Scientist: How does a small protein grip both an exposed hydrophobic stripe on a helix and a strand edge with hydrogen bonds to satisfy? That is the problem at this site on a bacterial PASTA domain-containing protein.

The target is: MEELTAQNEQLTADLEDQRAEVERLTGDNEDLADQVSTLEEANAELTERIEQILDEVDAALVPAPDLVGGTAEAAAAQAEENGWVLVQIPTASDGAEPGTVLSQSPPAGTPMLSGSALAIGVASQPEAPPPSDAGTVFESSGTGPGTLDTFVLEGGTRHAVIYSFTGEGRHTVSVVDADGSTVLRLVDVNGTKEGATHIPLTGTYALKVDVGDDVDWQLQVVRLP

The starting minibinder is: SDKIEKYLTLYAYGLGYILIFFKKNGKWYLKDEEDVPVDEELVERIYEKYKNRGLVYLQDVKQ

Structure prediction before any mutation:
Amino acid sequence: MEELTAQNEQLTADLEDQRAEVERLTGDNEDLADQVSTLEEANAELTERIEQILDEVDAALVPAPDLVGGTAEAAAAQAEENGWVLVQIPTASDGAEPGTVLSQSPPAGTPMLSGSALAIGVASQPEAPPPSDAGTVFESSGTGPGTLDTFVLEGGTRHAVIYSFTGEGRHTVSVVDADGSTVLRLVDVNGTKEGATHIPLTGTYALKVDVGDDVDWQLQVVRLP
Amino acid sequence: SDKIEKYLTLYAYGLGYILIFFKKNGKWYLKDEEDVPVDEELVERIYEKYKNRGLVYLQDVKQ
């Protein structure tokens, strides 16, 4: 009789311990569910902020005007009005009056944000020396892939790369450091194309060109006014 | 290994926005007070839409 009573008391105590553990785990489970719900709501709010920022960028875009056939002076006025950074690429021409816009990048109608680069090919006199090398930090041309010589981007000013590719396929130009490690991809385009983009870096770098073996290219790094 | 593999920076300086995304352990995050996971599709969409316009920069971090 006494042994059975002692066993019943022990089983009762064990049952109470298990019940208390179940209640504790149930509470922990509810607390974790609340934490998950709170984190999900916070994530949704941040995602909405990202989309709002992208919507504001999109709403601020202005279509690039048609500049080809006009003057570089008129193009500069339009760039100033819209806050674009005009990049003028001297281009040898047989018959165009000096200062005539021969090409533009991005094309007319392309949405652009204030502060974006707009590149124009500008007719120059044949065999004229390049406009003073003021502003040119580095330039190179070639065919096929390669890593180019280093150059220095000085602090306190903005820089851009001006590029031209002739040939099919995907073309990339990356900034590499002294160890050859890729720092930043500047250009990622397809097919025959020219243009310009900003380089948001200061220090000593080189460009790495990744193009098909038969693709001709020209690159110029400039300091912007 | 908790090394950052890549950065993608959206820089709309005409509007005063900078968004920094980074990739760690195969997943993308927005750099914020606490890092927030984001879908790779969103990051890829931002890159493709704004590349070559001085608005986004992709940086590979090698180790």

Colleague: All structures and binding changes here are computed predictions, not observations. The binder starts out lying along the target's helix at Ile50, Ile53 and Val57, and pairing with its strand at Arg185.

Scientist: What happens with binder replacements Y13H and F21Y? Tyr13 grazes target Ser116, and Phe21 rests on target Ile50.

Colleague: The mutant ranks far worse than the start. It has no reliable pose, and the pair alone cannot show which replacement is responsible.

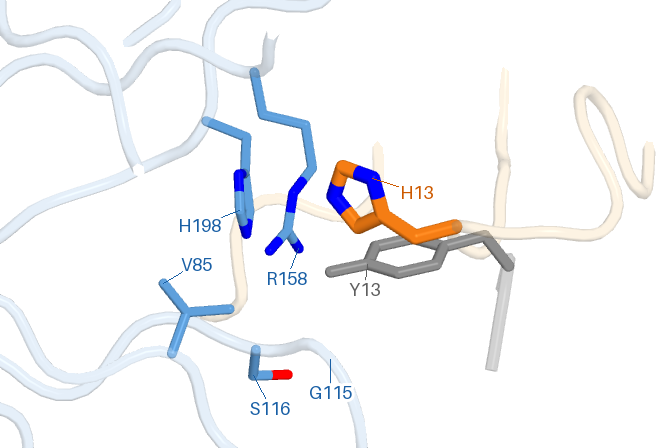
Y13H overlaid on the earlier pose near target Ser116 and Arg158, with the old side chain gray, the new one orange and target residues blue. In every panel, a dashed line is a polar contact in that particular model; the text goes by what most predictions agree on, which may be fewer bonds.

Scientist: And F21Y alone, at that Ile50 contact?

Colleague: It too is predicted to bind far worse, again with an uncertain pose. The added hydroxyl probably lacks a partner in these hydrophobic surroundings. The start remains the incumbent.

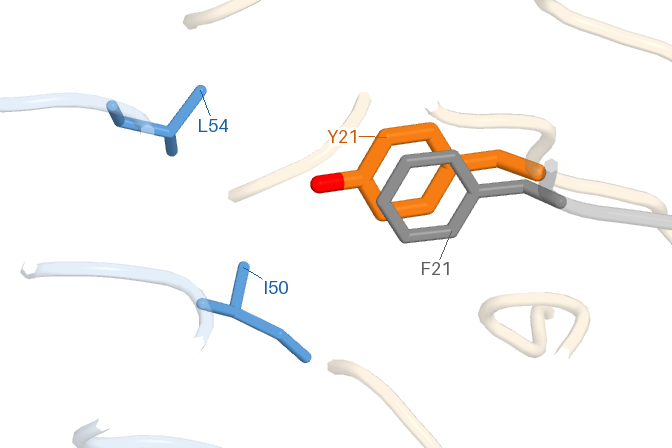
F21Y beside target Ile50 and Leu54.

Scientist: What about N52I with L58R? Asn52 hydrogen-bonds to the backbone of target Asp188, and Leu58 pairs backbones with target Arg185.

Colleague: This ranks worse and cannot be placed confidently. Isoleucine cannot make asparagine's side-chain bond, though either replacement could be at fault.

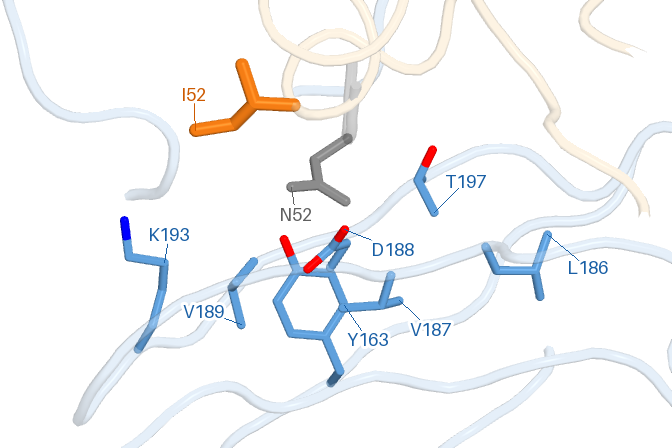
N52I overlaid on the earlier pose near target Val187 and Asp188.

Scientist: And G14N with L55F? Gly14 has no lasting contact, while Leu55 touches target Leu113.

Colleague: The modelled interface improves, making this the incumbent. Asn14 hydrogen-bonds to target Ser114, and Phe55 spans target Val57, Leu61 and Leu113. Both the polar bond and the wider hydrophobic cover may contribute.

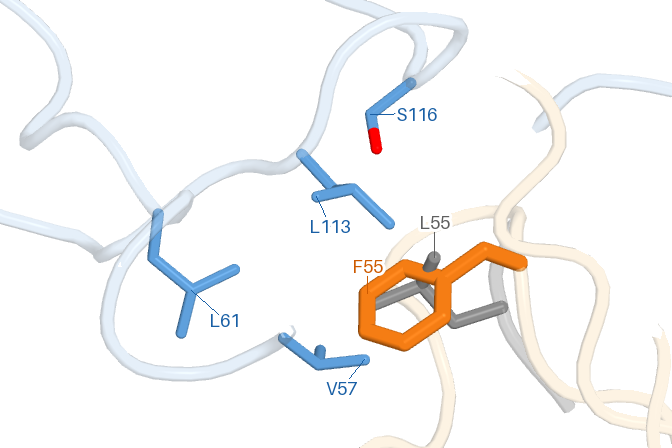
L55F among target Val57, Leu61 and Leu113.

Scientist: Binder Tyr57 lies against target Leu184 and Pro200. What does Y57F do?

Colleague: It ranks about the same, so tyrosine stays. Phenylalanine meets target His198 and Pro200, suggesting that the ring matters more than the hydroxyl.

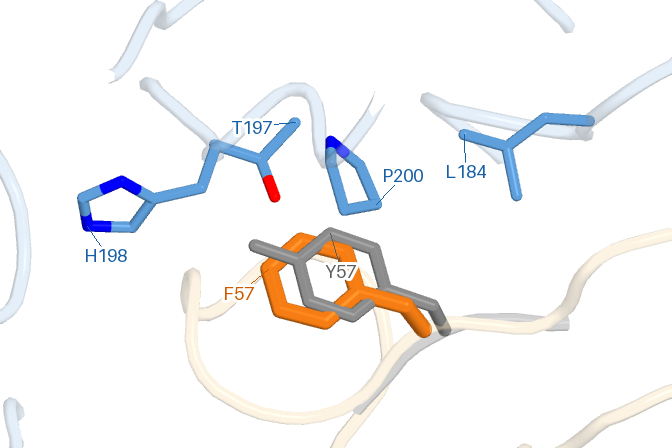
Y57F near target Leu184, His198 and Pro200.

Scientist: What of N52L? Asn52 now touches target Val187 as well as bonding to the Asp188 backbone.

Colleague: A weaker binder is expected. Leucine only brushes Asp188, and binder Tyr47 loses its bond to that residue. Similar bulk apparently cannot substitute for the amide.

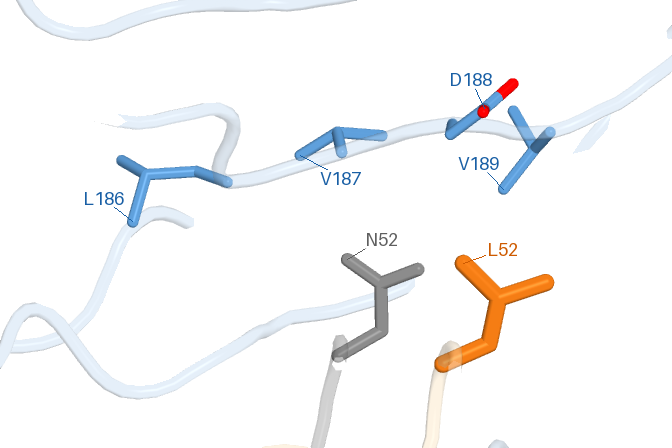
N52L beside target Val187 and Asp188.

Scientist: Take Y17T with D60K. Tyr17 touches target Ile53 and hydrogen-bonds to Glu56; Asp60 touches target Thr182 and forms a salt bridge with Arg185.

Colleague: The pair is predicted to bind worse. Thr17 makes no stable contact, while Lys60 gains a backbone bond to target Val183 but lacks the salt bridge. The missing ring or the reversed charge could explain it.

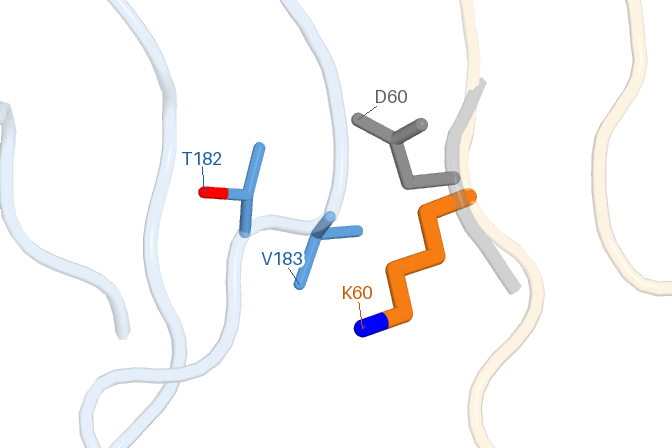
D60K near target Thr182 and Val183, with the old binder overlaid on the new pose.

Scientist: Binder Gly54 just skims target Thr197. How does G54Q fare?

Colleague: It ranks better and is carried forward. Glutamine contacts target Ser116, Ala117, Ala196, Thr197 and His198, and hydrogen-bonds to the Ala117 backbone. It seems to fill a partly polar space that glycine leaves empty.

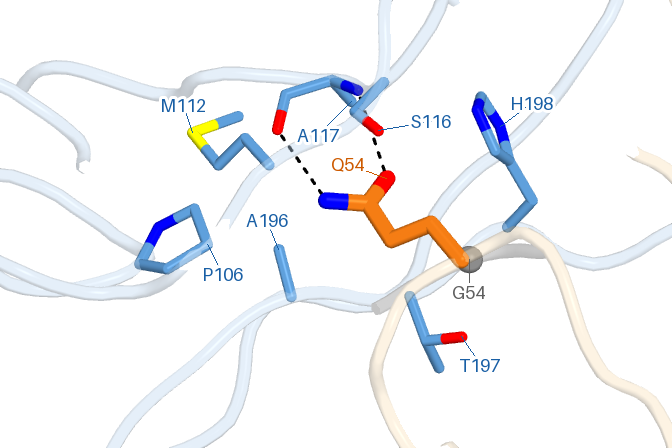
G54Q among target Ser116, Ala117, Thr197 and His198.

Scientist: Suppose Q54D changes that glutamine, together with D60E. Asp60 currently touches target Thr182 and pairs backbones with Val183.

Colleague: Predicted binding hardly changes, and the incumbent stays. Asp54 keeps the Ala117 bond and adds bonds to target Ser116 and His198, while Glu60 makes only glancing contacts. A smaller polar residue may suit position 54, although opposing effects could cancel.

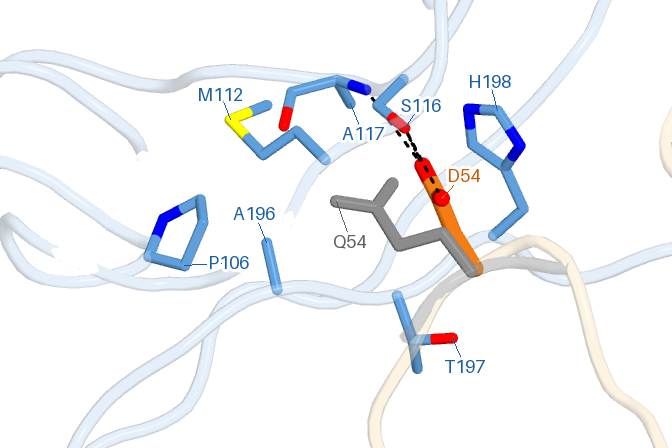
Q54D near target Ser116, Ala117 and His198.

Scientist: And Q54R, where the glutamine nestles between target Ala117 and Thr197?

Colleague: The modelled interface deteriorates. Arginine meets target Pro106 instead, and binder Lys51 loses its salt bridge to target Asp188. The side chain is probably too long for the niche.

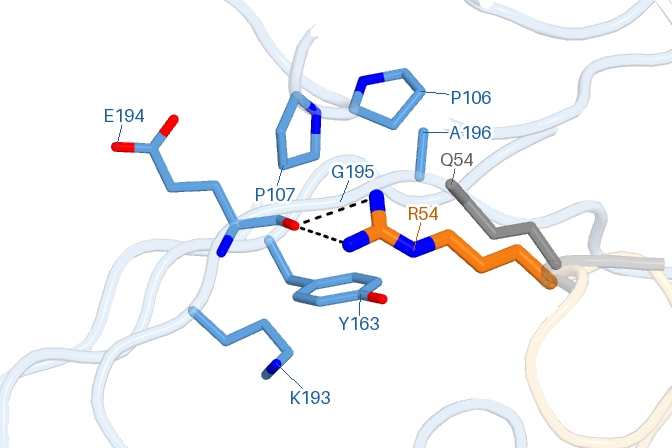
Q54R near target Pro106 and Ala196, with the old binder overlaid on the new pose.

Scientist: What about N52W, at the asparagine bonded to target Asp188?

Colleague: That mutant ranks worse. Tryptophan leans on target Arg185, but the backbone bond and binder Lys51's salt bridge disappear. As with isoleucine and leucine, losing the amide is a plausible cause.

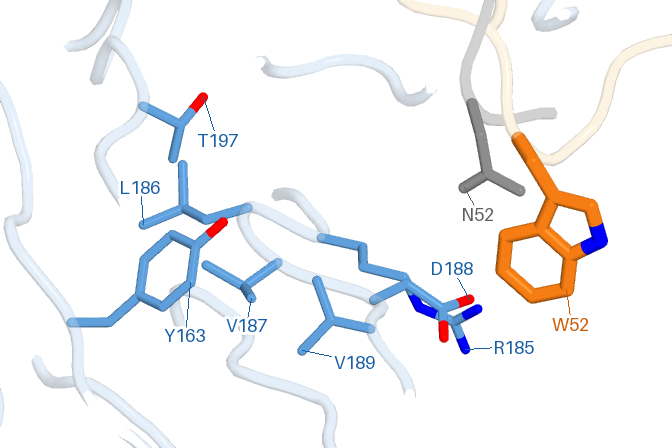
N52W near target Arg185 and Asp188.

Scientist: Consider Y50F with F55M. Tyr50 hydrogen-bonds to target Asp58 and the Leu54 backbone; Phe55 covers target Val57, Leu61 and Leu113.

Colleague: The ranking is essentially level, so neither is kept. Phe50 gives up those bonds but reaches Val57, while Met55 retains Leu61 and Leu113. The redistributed hydrophobic contact may compensate.

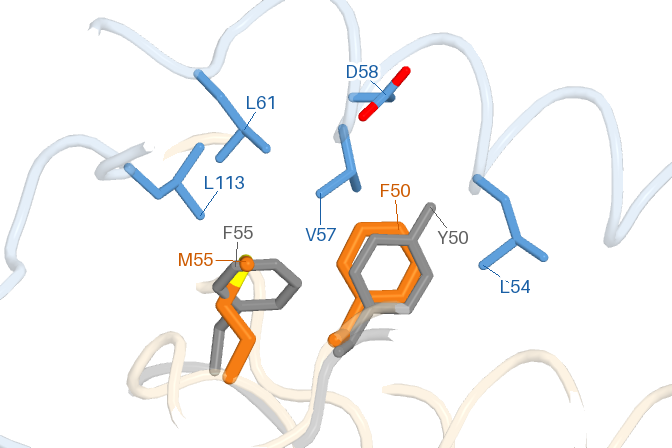
F55M and Y50F near target Val57, Asp58, Leu61 and Leu113.

Scientist: Binder Arg53 lightly touches target Thr110, Pro111 and Ser116. What comes of R53M?

Colleague: It is expected to be a stronger binder and becomes the incumbent. Methionine only grazes Pro111 and Ser116, so its own contacts offer little explanation. Elsewhere, binder Leu30 meets target Ile50 and binder Glu33 engages target Leu46 and Arg49, but those contacts also appear in mutants with unchanged rank.

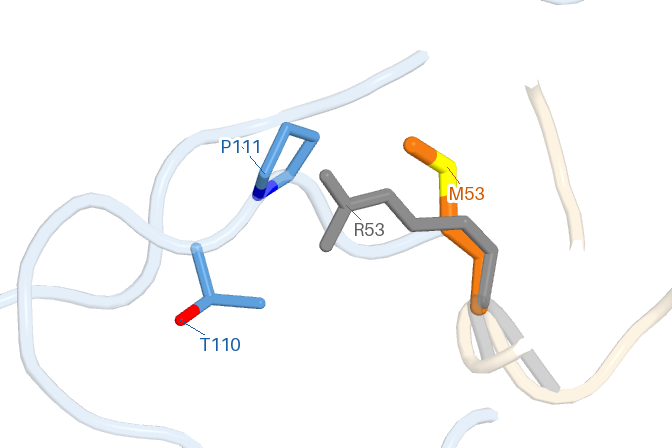
R53M beside target Thr110 and Pro111.

Scientist: Then E33D? Glu33 touches target Leu46 and forms a salt bridge with Arg49.

Colleague: It is predicted to bind about equally, and glutamate stays. Aspartate preserves both interactions, so either length seems adequate.

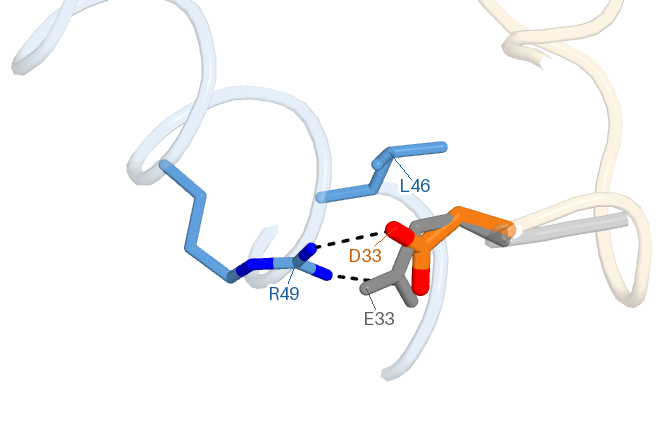
E33D beside target Leu46 and Arg49.

Scientist: Binder Tyr47 hydrogen-bonds to target Asp188. How about Y47Q?

Colleague: The prediction is for worse binding. Glutamine finds no steady partner, probably because it falls short of tyrosine's reach.

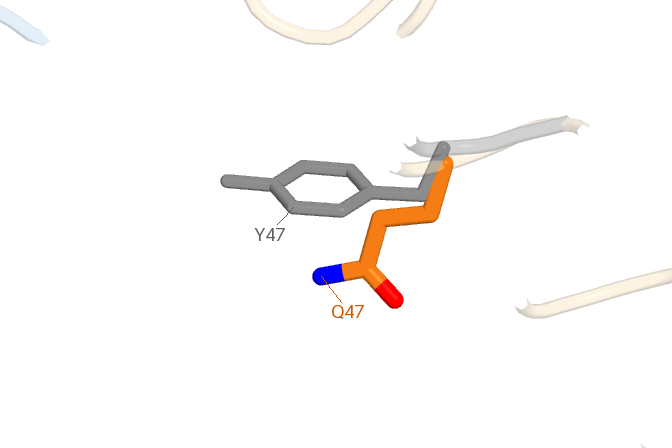
Y47Q, with the old binder overlaid on the new pose and no target residue close enough to draw.

Scientist: And D60Q? In this incumbent, Asp60 merely brushes target Thr182 and Val183.

Colleague: It ranks worse. Gln60 skims Thr182, while binder Tyr47 and Lys51 lose contacts with target Asp188. A negative charge near target Arg185 may help, but the local contacts do not establish that.

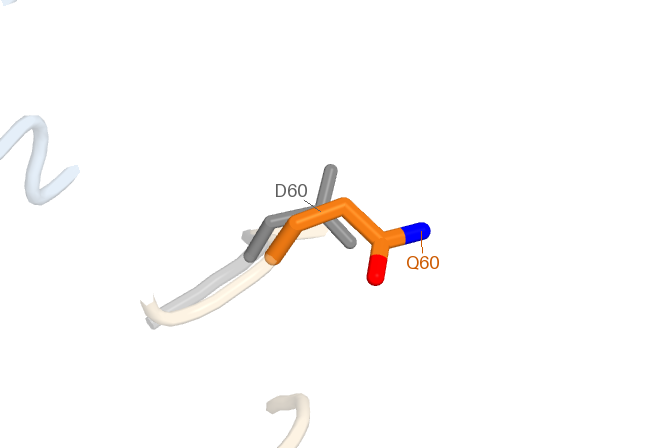
D60Q, with the old binder overlaid on the new pose and no target residue within drawing range.

Scientist: What does Y57E do, where the ring now meets target Leu184, His198 and Pro200?

Colleague: Here the modelled interface deteriorates. The pose shifts, and glutamate trades those contacts for a hydrogen bond to target Thr202. Since phenylalanine is tolerated, this patch appears to prefer a ring to a carboxylate.

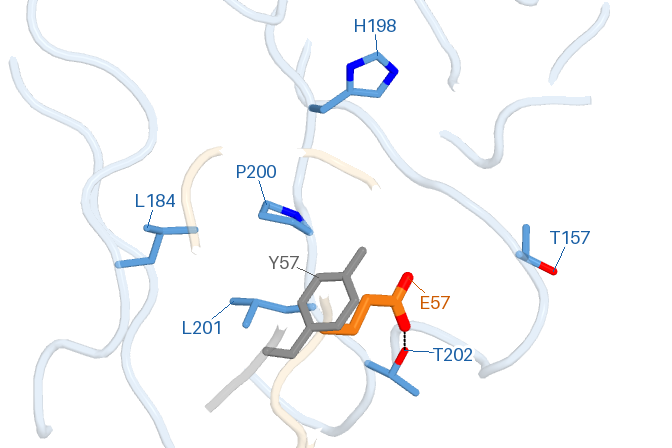
Y57E near target Leu184, His198, Pro200 and Thr202.

Scientist: And Y11F, where Tyr11 makes faint contact with target Leu113?

Colleague: The mutant is expected to be a weaker binder. Phenylalanine touches Leu113 just as faintly. Binder Glu33 loses its helix contacts, but nothing local explains the result.

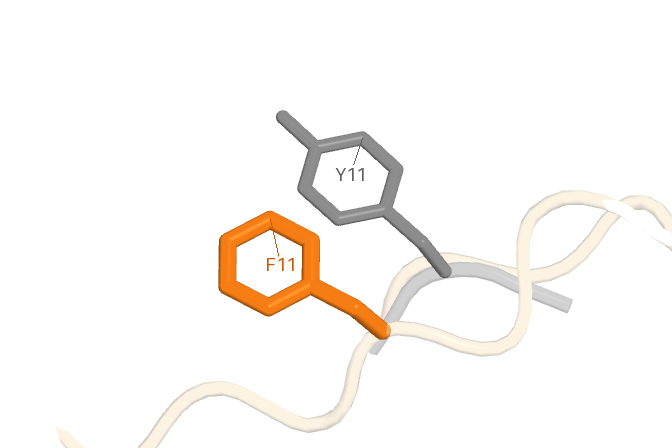
Y11F, with no target residue near enough to show.

Scientist: Which design comes out best overall?

Colleague: The one carrying G14N, R53M, G54Q and L55F. It is predicted to bind far better than the start, with a confidently modelled interface.

Its sequence is: SDKIEKYLTLYAYNLGYILIFFKKNGKWYLKDEEDVPVDEELVERIYEKYKNMQFVYLQDVKQ

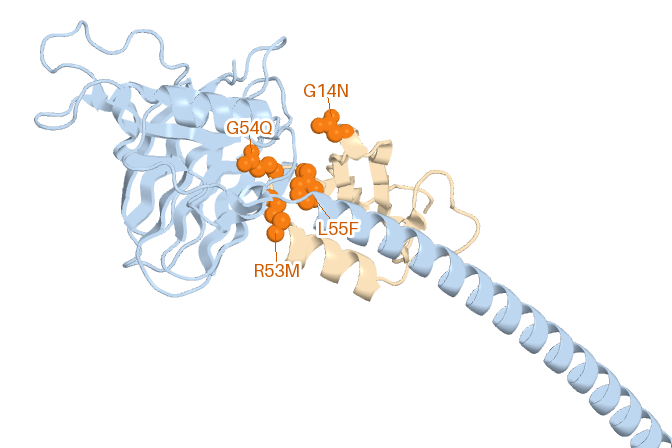
The whole final complex, with the target pale blue, the binder pale orange and side chains that differ from the start as orange spheres.

Scientist: So what does this target want from a binder?

Colleague: The predictions favor hydrophobic cover along the target's helix: binder Phe21 on Ile50, Tyr17 on Ile53, and a large nonpolar residue at 55 against Leu61 and Leu113. They also favor an aromatic ring at binder position 57, beside target Pro200.

Around that cover they favor well-placed polar groups. Binder Tyr47, Lys51 and Asn52 converge on target Asp188, binder Leu58 pairs with the strand edge, and binder Gln54 bonds to the backbone of target Ala117 and Ala196. Binder Asn14 may add support at target Ser114. Methionine at binder position 53, tyrosine at 11 and aspartate at 60 are preferred for less clear reasons.

In the binder, the predictions argue against a hydroxyl at 21, glutamine at 47 or 60, hydrophobic replacements at 52, arginine at 54 and glutamate at 57.